Edits to a minibinder against a nuclear transport factor 2 family protein

The starting design is a 91-residue minibinder that lays its second and third helices against a nuclear transport factor 2 family protein from Actinomycetes. Nothing here rests on a binding experiment: every structure and outcome is computed.

Target sequence: MSDAAVRGAVQKLVDAEELRRSLGTFARVVDGKRWSEVSQIFADDVTFDYGDEGPQSGLPALVQTFRRYLENCGGTQHLIGSIQVDVHDDDTAVTRAYVQARHQGLGPLAAENFDTNGEYTDTWARRPEGWRIVNRVSRWSAMSGNPAVLFTQ

Starting design: MKKKKKLTIKELYEKQLEFLDELEDDLDEELLEKLKEILKKQYEQHKNLKNIEFFLFFAKYFLKRALKKAAPGKDTEEIIERVEEFFKEFE

Structure prediction before any mutation:
């Protein structure tokens, strides 16, 4: 194996680890409701489909989608796992990850929860500021509990 | 207590589209198409989950949300009440 082939292989491993770390950062940012930090994971020109209102674009619309699901409930936790990473030679990548999100209720619903299971399919591009998600498709596979928890207010 | 007819998620989706057609004269064309797209997305998201209660909950929620955003305030409140009445028949 040539030195160039070894460096290429190492770079793909480093890139894959950075993508995995960024998915973890995403979970911590949204569970912390740190909306100004969403740009650390998503591109300004991101497109996305969370299955609720169809395809949308732009970081402000994405943040509003996150606030819709997370801002009117109590504590939340997103667990990201079963991650598959494909790093391409053209400075793009695709990740596929399972997500489990738990939402605790507020006020009259404080003893209740709503849980979702789903999958993120993310397309990434290497930008001057680092790897960023340029497209996210979210699909849900399971739900349990009381969905009114998401919209207590 | 009388048991209601059990409908599949597909049958419920079709009834939701029929309901939106009844609102044709009350909504502009662009908003009506947006509401139909919302229902299509909710149907596609829930059809394989086979949980009718979640489908009804989220379909109702997102229809009402879109109506409130399109014409906030009193202008759409009557239409939102018709949405509530429609969904009560299946809950």
């Amino acid at each position: 194996m040539s030195d160039a082939a070894v460096r290429g292989a190492v770079q793909k491993l480093v890139d894959a680890e950075e993508l995995r770390r960024s998915l973890g950062t995403f979970a911590r940012v949204v569970d912390g409701k740190r909306w100004s930090e969403v740009s650390q994971i998503f591109a300004d020109d991101v497109t996305f489909d969370y299955g609720d209102e169809g395809p949308q674009s732009g970081l402000p619309a994405l943040v509003q989608t996150f606030r819709r699901y997370l801002e009117n409930c109590g504590g939340t936790q997103h667990l990201i796992g079963s991650i598959q990473v494909d790093v391409h030679d053209d400075d793009t990548a695709v990740t596929r990850a399972y997500v489990q999100a738990r939402h605790q209720g507020l006020g009259p619903l404080a003893a209740e929860n709503f849980d979702t299971n789903g999958e993120y399919t993310d397309t990434w591009a290497r930008r001057p500021e680092g790897w960023r998600i340029v497209n996210r498709v979210s699909r849900w596979s399971a739900m349990s509990g009381n969905p009114a928890v998401l919209f207590t207010q | 207590m009388k048991k209601k007819k059990k409908l599949t998620i597909k049958e419920l989706y079709e009834k939701q589209l029929e309901f939106l057609d009844e609102l044709e004269d009350d909504l502009d064309e662009e908003l009506l198409e947006k509401l139909k797209e919302i229902l299509k997305k909710q149907y596609e998201q829930h059809k394989n989950l086979k949980n009718i209660e979640f489908f009804l909950f989220f379909a109702k929620y997102f229809l009402k949300r879109a109506l409130k955003k399109a014409a906030p305030g009193k202008d759409t409140e009557e239409i939102i009440e018709r949405v509530e009445e429609f969904f009560k028949e299946f809950e």

The third helix sets Phe54, Phe57, Phe58 and Tyr61 on a hydrophobic patch formed by the target's Phe114, Met143, Pro147, Ala148, Leu150 and Phe151, while Phe62 and Arg65 reach the target's Arg68. The second helix runs along the target's Gly51 to Gly54 loop and the strand carrying its Trp140. Each round edits the reference, the best design so far. Edited residues are always the binder's.

Round 1. Gln42 goes to Tyr, Phe58 to Tyr and Tyr61 to Trp. Gln42 hydrogen-bonds to the backbone of target Asp52, Phe58 sits in the hydrophobic patch, and Tyr61 rests on target Phe151. The modelled interface deteriorates sharply, and no reliable pose emerges. A hydroxyl at 58 may be costly among nonpolar neighbours, though either other edit could be responsible.

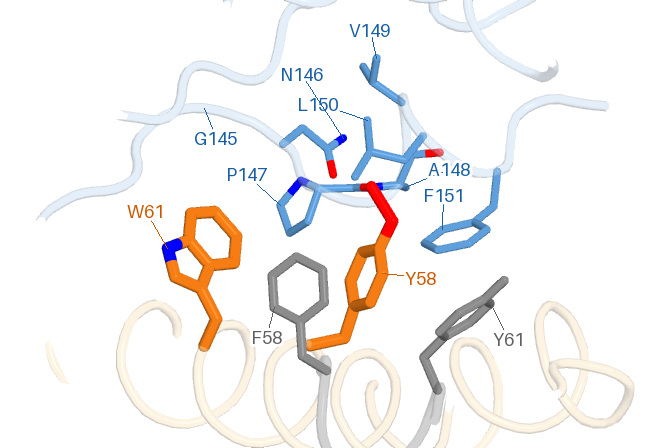
Phe58 to Tyr and Tyr61 to Trp near target Pro147, Leu150 and Phe151, with old side chains gray, new ones orange and target residues blue. These views use one predicted model apiece and draw its polar contacts as dashes; a bond that most other predictions lack is treated as absent in the text.

Round 2. His46 goes to Val, Phe54 to Leu, Tyr61 to Gln and Phe62 to Tyr. On the target, His46 touches Met143; Phe54 touches Phe114, Met143, Ser144 and Pro147; Tyr61 meets Phe151; and Phe62 meets Asp52, Arg68 and Tyr69. Predicted affinity falls steeply, and the binder's placement is uncertain. Removing three rings at once plausibly leaves too little packing surface.

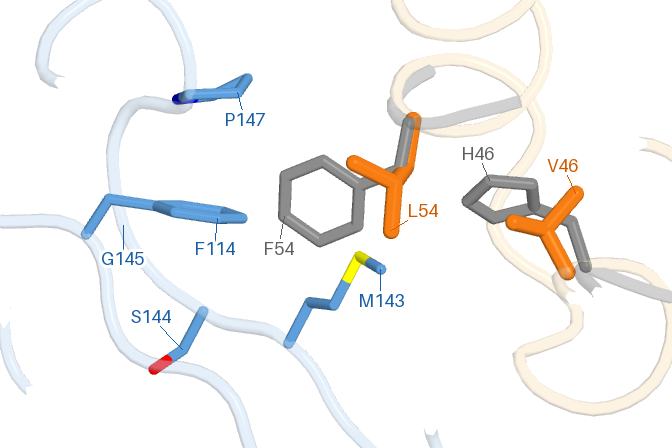
Phe54 to Leu and His46 to Val beside target Phe114, Met143 and Pro147.

Round 3. His46 goes to Phe, Phe54 to Tyr, Phe62 to Asn and Arg65 to His. The first three start with the contacts just described, while Arg65 forms a salt bridge with target Glu53 but lies against the like-charged target Arg68. The variant is predicted to bind better and becomes the reference. Phe46 covers target Trp140 as well as Met143, and Tyr54 keeps the old packing while hydrogen-bonding to the backbone of target Gly145. Asn62 hydrogen-bonds to target Arg68, and His65 packs against it. New hydrogen bonds and less repulsion may outweigh the lost salt bridge, but no edit can be credited alone.

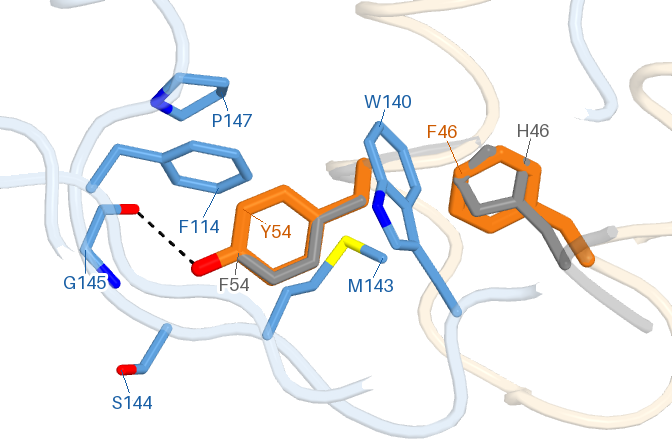
Phe54 to Tyr and His46 to Phe with target Trp140, Met143 and Gly145.

Round 4. Tyr54 goes to Ile, Tyr61 to Phe, Asn62 to Tyr and His65 to Ser. Tyr54 holds the patch and the backbone of target Gly145, Tyr61 lies by target Phe151, and the other two meet target Arg68. A much weaker binder is expected, with no dependable pose. Ile can supply neither the ring nor the hydroxyl of Tyr54, which is one possible cause.

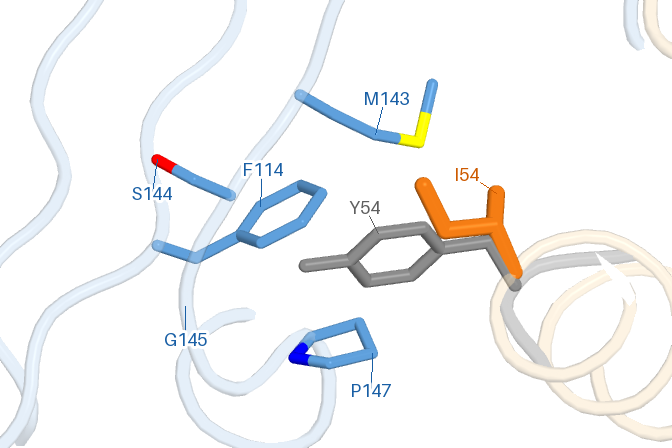
Tyr54 to Ile near target Phe114, Met143 and Gly145.

Round 5. Gln45 goes to Met, Leu49 to Ile and Phe57 to Tyr. On the target, Gln45 only grazes Tyr50, Gly51 and Trp140, Leu49 rests on Ser141, and Phe57 covers Pro147, Ala148 and Phe151. Predicted affinity drops far below the reference, and the binder finds no settled position. The contacts do not explain so large a loss from such mild edits.

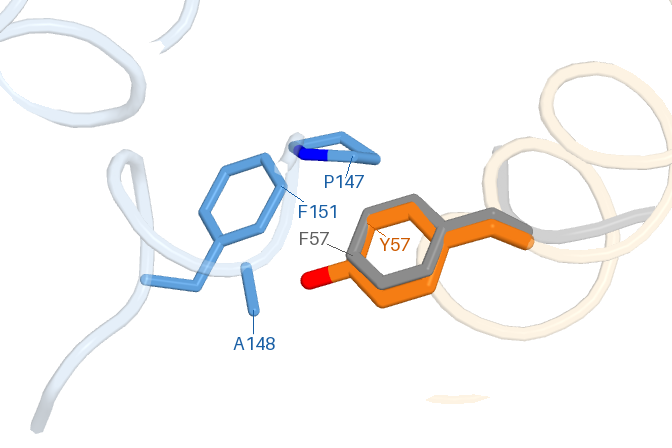
Phe57 to Tyr beside target Pro147, Ala148 and Phe151.

Round 6. Tyr54 goes to Leu, Phe58 to Trp and Asn62 to Met. Tyr54 and Asn62 hydrogen-bond to target Gly145 and Arg68 respectively, and Phe58 sits among target Phe114, Trp140, Pro147, Leu150 and Phe151. The design is predicted to bind far worse and cannot be placed with confidence. Neither Leu nor Met can keep those bonds, and Trp may crowd the patch.

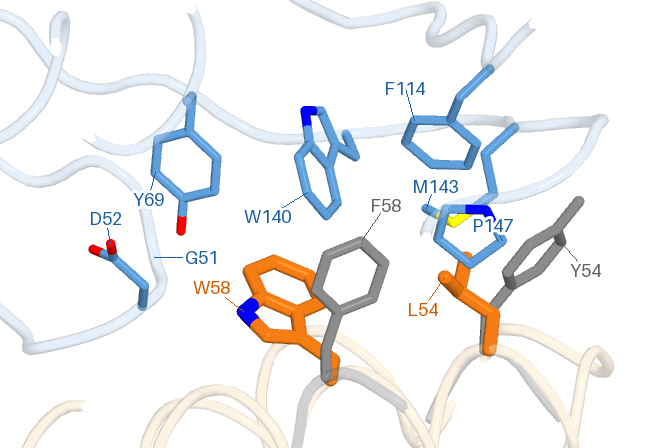
Tyr54 to Leu and Phe58 to Trp with target Phe114, Trp140, Met143 and Pro147.

Round 7. The binder's Glu53, which has no lasting target contact, goes to Asp. Predicted affinity is essentially unchanged, so the reference stands. Asp53 also stays clear of the target, which probably explains the tolerance. A salt bridge appears between binder Lys41 and target Asp49, without evident benefit.

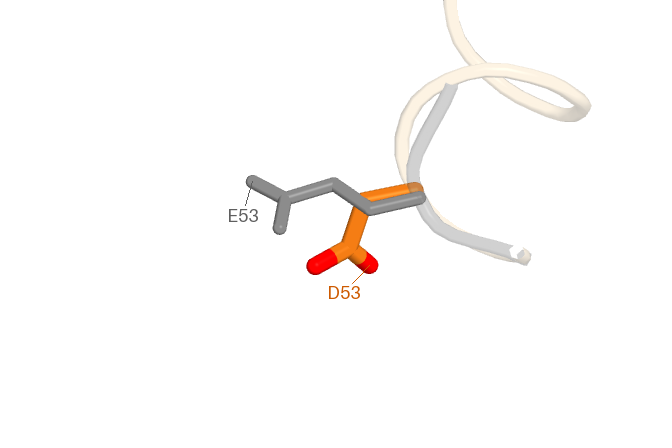
Glu53 to Asp on the binder, with no target residue close enough to draw.

Round 8. Leu49 goes to Arg, Tyr54 to His, Asn62 to Ile and His65 to Val. Leu49 touches target Ser141, Tyr54 lies in the patch, and Asn62 and His65 flank target Arg68. The modelled interface deteriorates severely, leaving no trustworthy pose. His may fill the patch poorly, and Ile and Val offer target Arg68 no polar side chain.

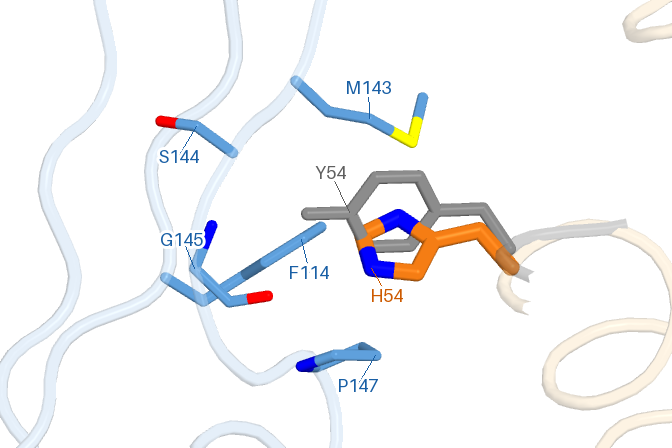
Tyr54 to His near target Phe114, Met143 and Pro147.

Round 9. Asn48, which makes no steady contact with the target, goes to Arg. This variant is expected to be a far weaker binder, and its pose is unresolved. Repulsion from nearby target Arg139 is conceivable, but no contacts are available to confirm it.

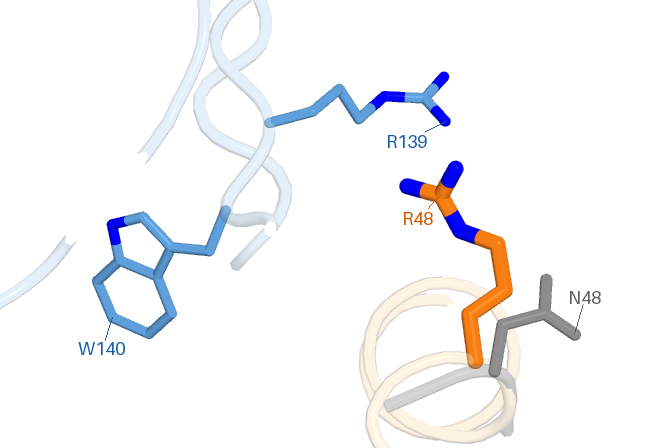
Asn48 to Arg beside target Arg139 and Trp140.

Round 10. Lys41 goes to Arg, Asn48 to Arg and Lys50 to Gly. Lys41 leans on target Gly54, while the other two have no steady target contact. Predicted affinity rises, and all three edits pass into the reference. Arg41 keeps its packing, forms a salt bridge with target Asp49 and hydrogen-bonds to the backbone of target Gly51. Arg48 bonds to the backbone of target Trp140 and packs on target Arg139 despite their like charge, so repulsion alone cannot explain round 9. Gly50, in a loop, stays off the target. Arg48 seems to depend on its companions, perhaps because Arg41 anchors the helix or Gly50 frees the loop.

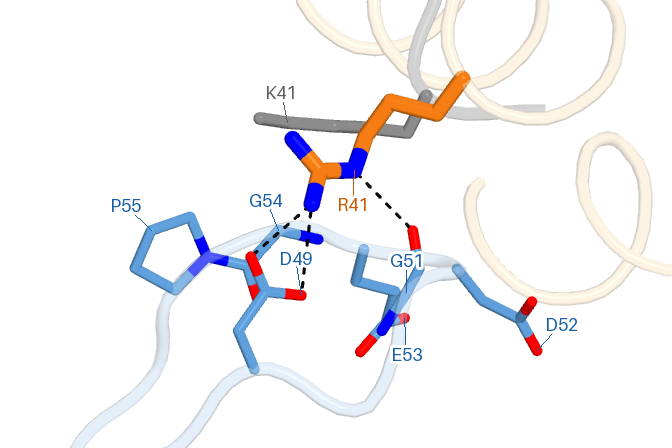
Lys41 to Arg with target Asp49, Gly51 and Gly54.

Round 11. Phe57 goes to His, Tyr61 to Lys and Asn62 to Tyr. Phe57 covers target Pro147, Ala148 and Phe151. Tyr61 and Asn62 both hydrogen-bond to target Arg68, and touch target Phe151 and Asp52 respectively. The variant is predicted to bind much worse. It adopts a different pose, with His57 on target Met143, Lys61 out of contact and Tyr62 just brushing target Pro147. Weaker hydrophobic packing and a positive charge near target Arg68 may together displace the helix.

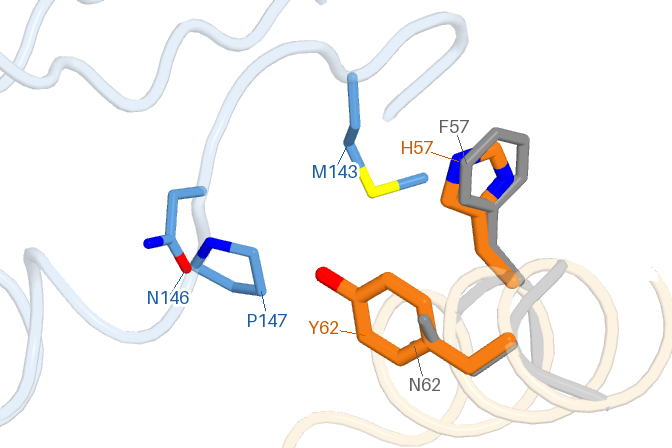
Phe57 to His and Asn62 to Tyr with target Met143, Asn146 and Pro147.

Round 12. Arg48, which packs on target Arg139 and bonds to the backbone of target Trp140, goes to Tyr. The modelled interface deteriorates. Tyr48 makes no lasting contact, and the binder also loses Arg41's bond to target Gly51 and Leu49's packing on target Met143. In this setting, the reach and hydrogen bonding of Arg48 appear to be worth its like charge.

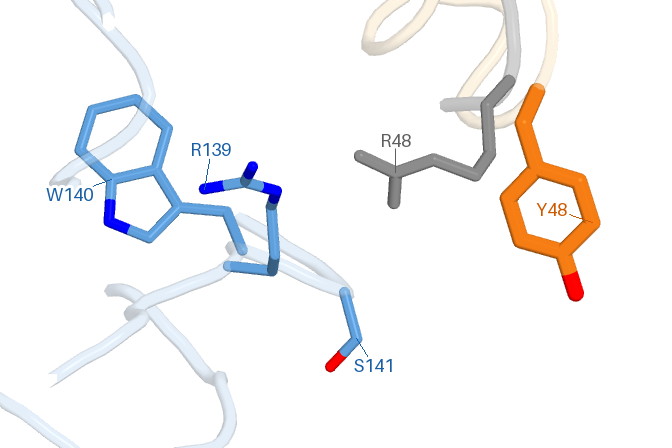
Arg48 to Tyr near target Arg139, Trp140 and Ser141.

Round 13. Tyr61, which hydrogen-bonds to target Arg68 and packs on it and on target Phe151, goes to Glu. The result is expected to be a stronger binder and becomes the reference. Glu61 still touches target Phe151 and has a backbone hydrogen bond with target Arg68, though a few contacts with the target's Gly51 and Asp52 lapse. A negative charge near that arginine may help, but no salt bridge appears, so the contacts explain the gain only partly.

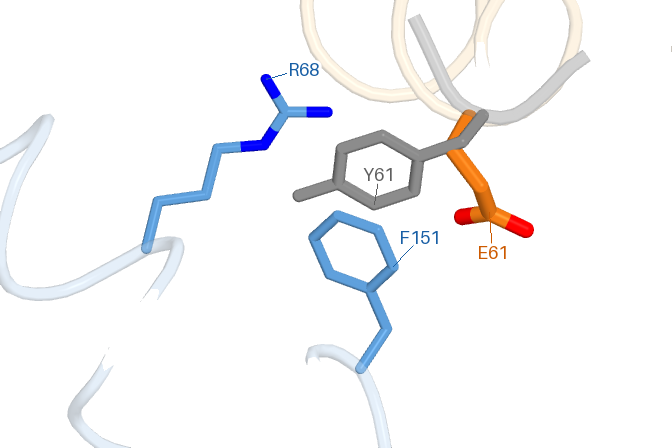
Tyr61 to Glu with target Arg68 and Phe151.

Round 14. Arg41, which pairs with target Asp49 and packs on target Gly54, goes to Val. Predicted affinity falls sharply, with no credible pose. Short, uncharged Val cannot form the salt bridge, suggesting that this position needs length and positive charge.

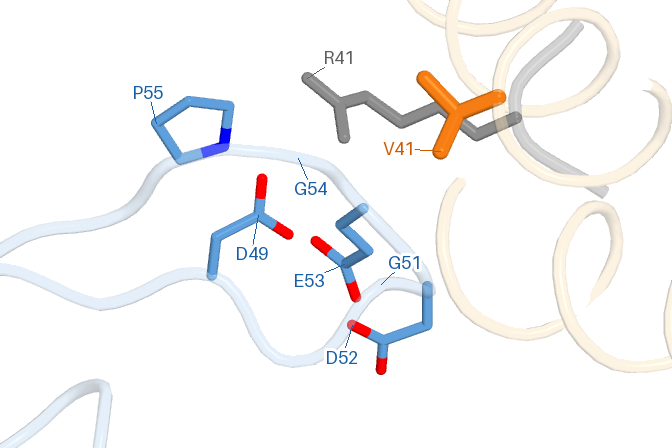
Arg41 to Val beside target Asp49 and Gly54.

Round 15. Arg41 goes to Lys, Arg48 to Phe, Phe57 to His and His65 to Tyr. On the target, Arg41 pairs with Asp49, Arg48 holds Arg139 and Trp140, Phe57 lies in the patch, and His65 bonds to Glu53 and packs on Arg68. The modelled interface deteriorates greatly, and the pose is undetermined. The loss echoes the ring at 48 in round 12 and His57 in round 11, but the causes cannot be separated.

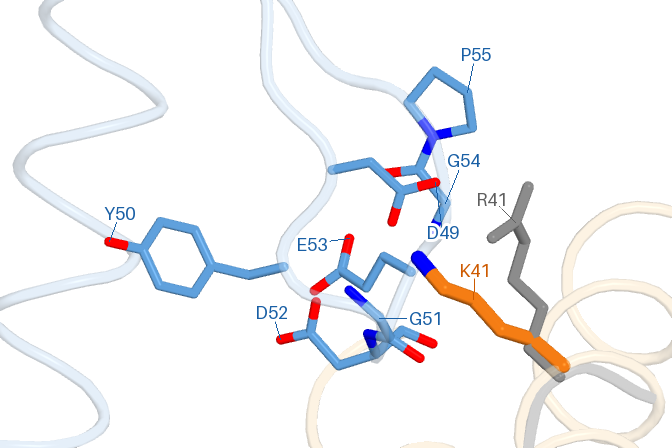
Arg41 to Lys with target Asp49, Gly51 and Gly54.

The best design is that of round 13, which carries the edits of rounds 3, 10 and 13. It has a confidently modelled interface and is predicted to bind far better than the start.

Final design: MKKKKKLTIKELYEKQLEFLDELEDDLDEELLEKLKEILKRQYEQFKRLGNIEYFLFFAKENLKHALKKAAPGKDTEEIIERVEEFFKEFE

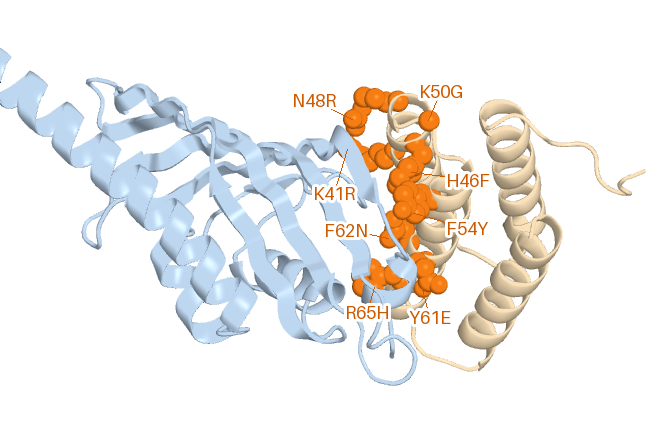
The final complex, with the target pale blue, the binder pale orange and side chains that differ from the start as orange spheres.

The predictions favor an aromatic core on the target's hydrophobic patch: Phe46, Tyr54, Phe57 and Phe58, with the Tyr54 hydroxyl reaching the backbone of target Gly145. Around target Arg68 they favor acidic or neutral polar side chains, namely Glu61, Asn62 and His65, with binder Lys69 pairing with target Glu53. On the second helix they favor Arg41 for target Asp49, Gln42 for the neighbouring loop backbone, and Arg48 for the backbone of target Trp140, provided it comes with Arg41 and Gly50.

The clearest things to avoid are Val at 41, Tyr at 48, and Arg48 introduced alone. Leu, Ile or His at 54, any replacement tried at 57 or 58, and Tyr, Met or Ile at 62 also accompany large predicted losses, though only in combination with other edits.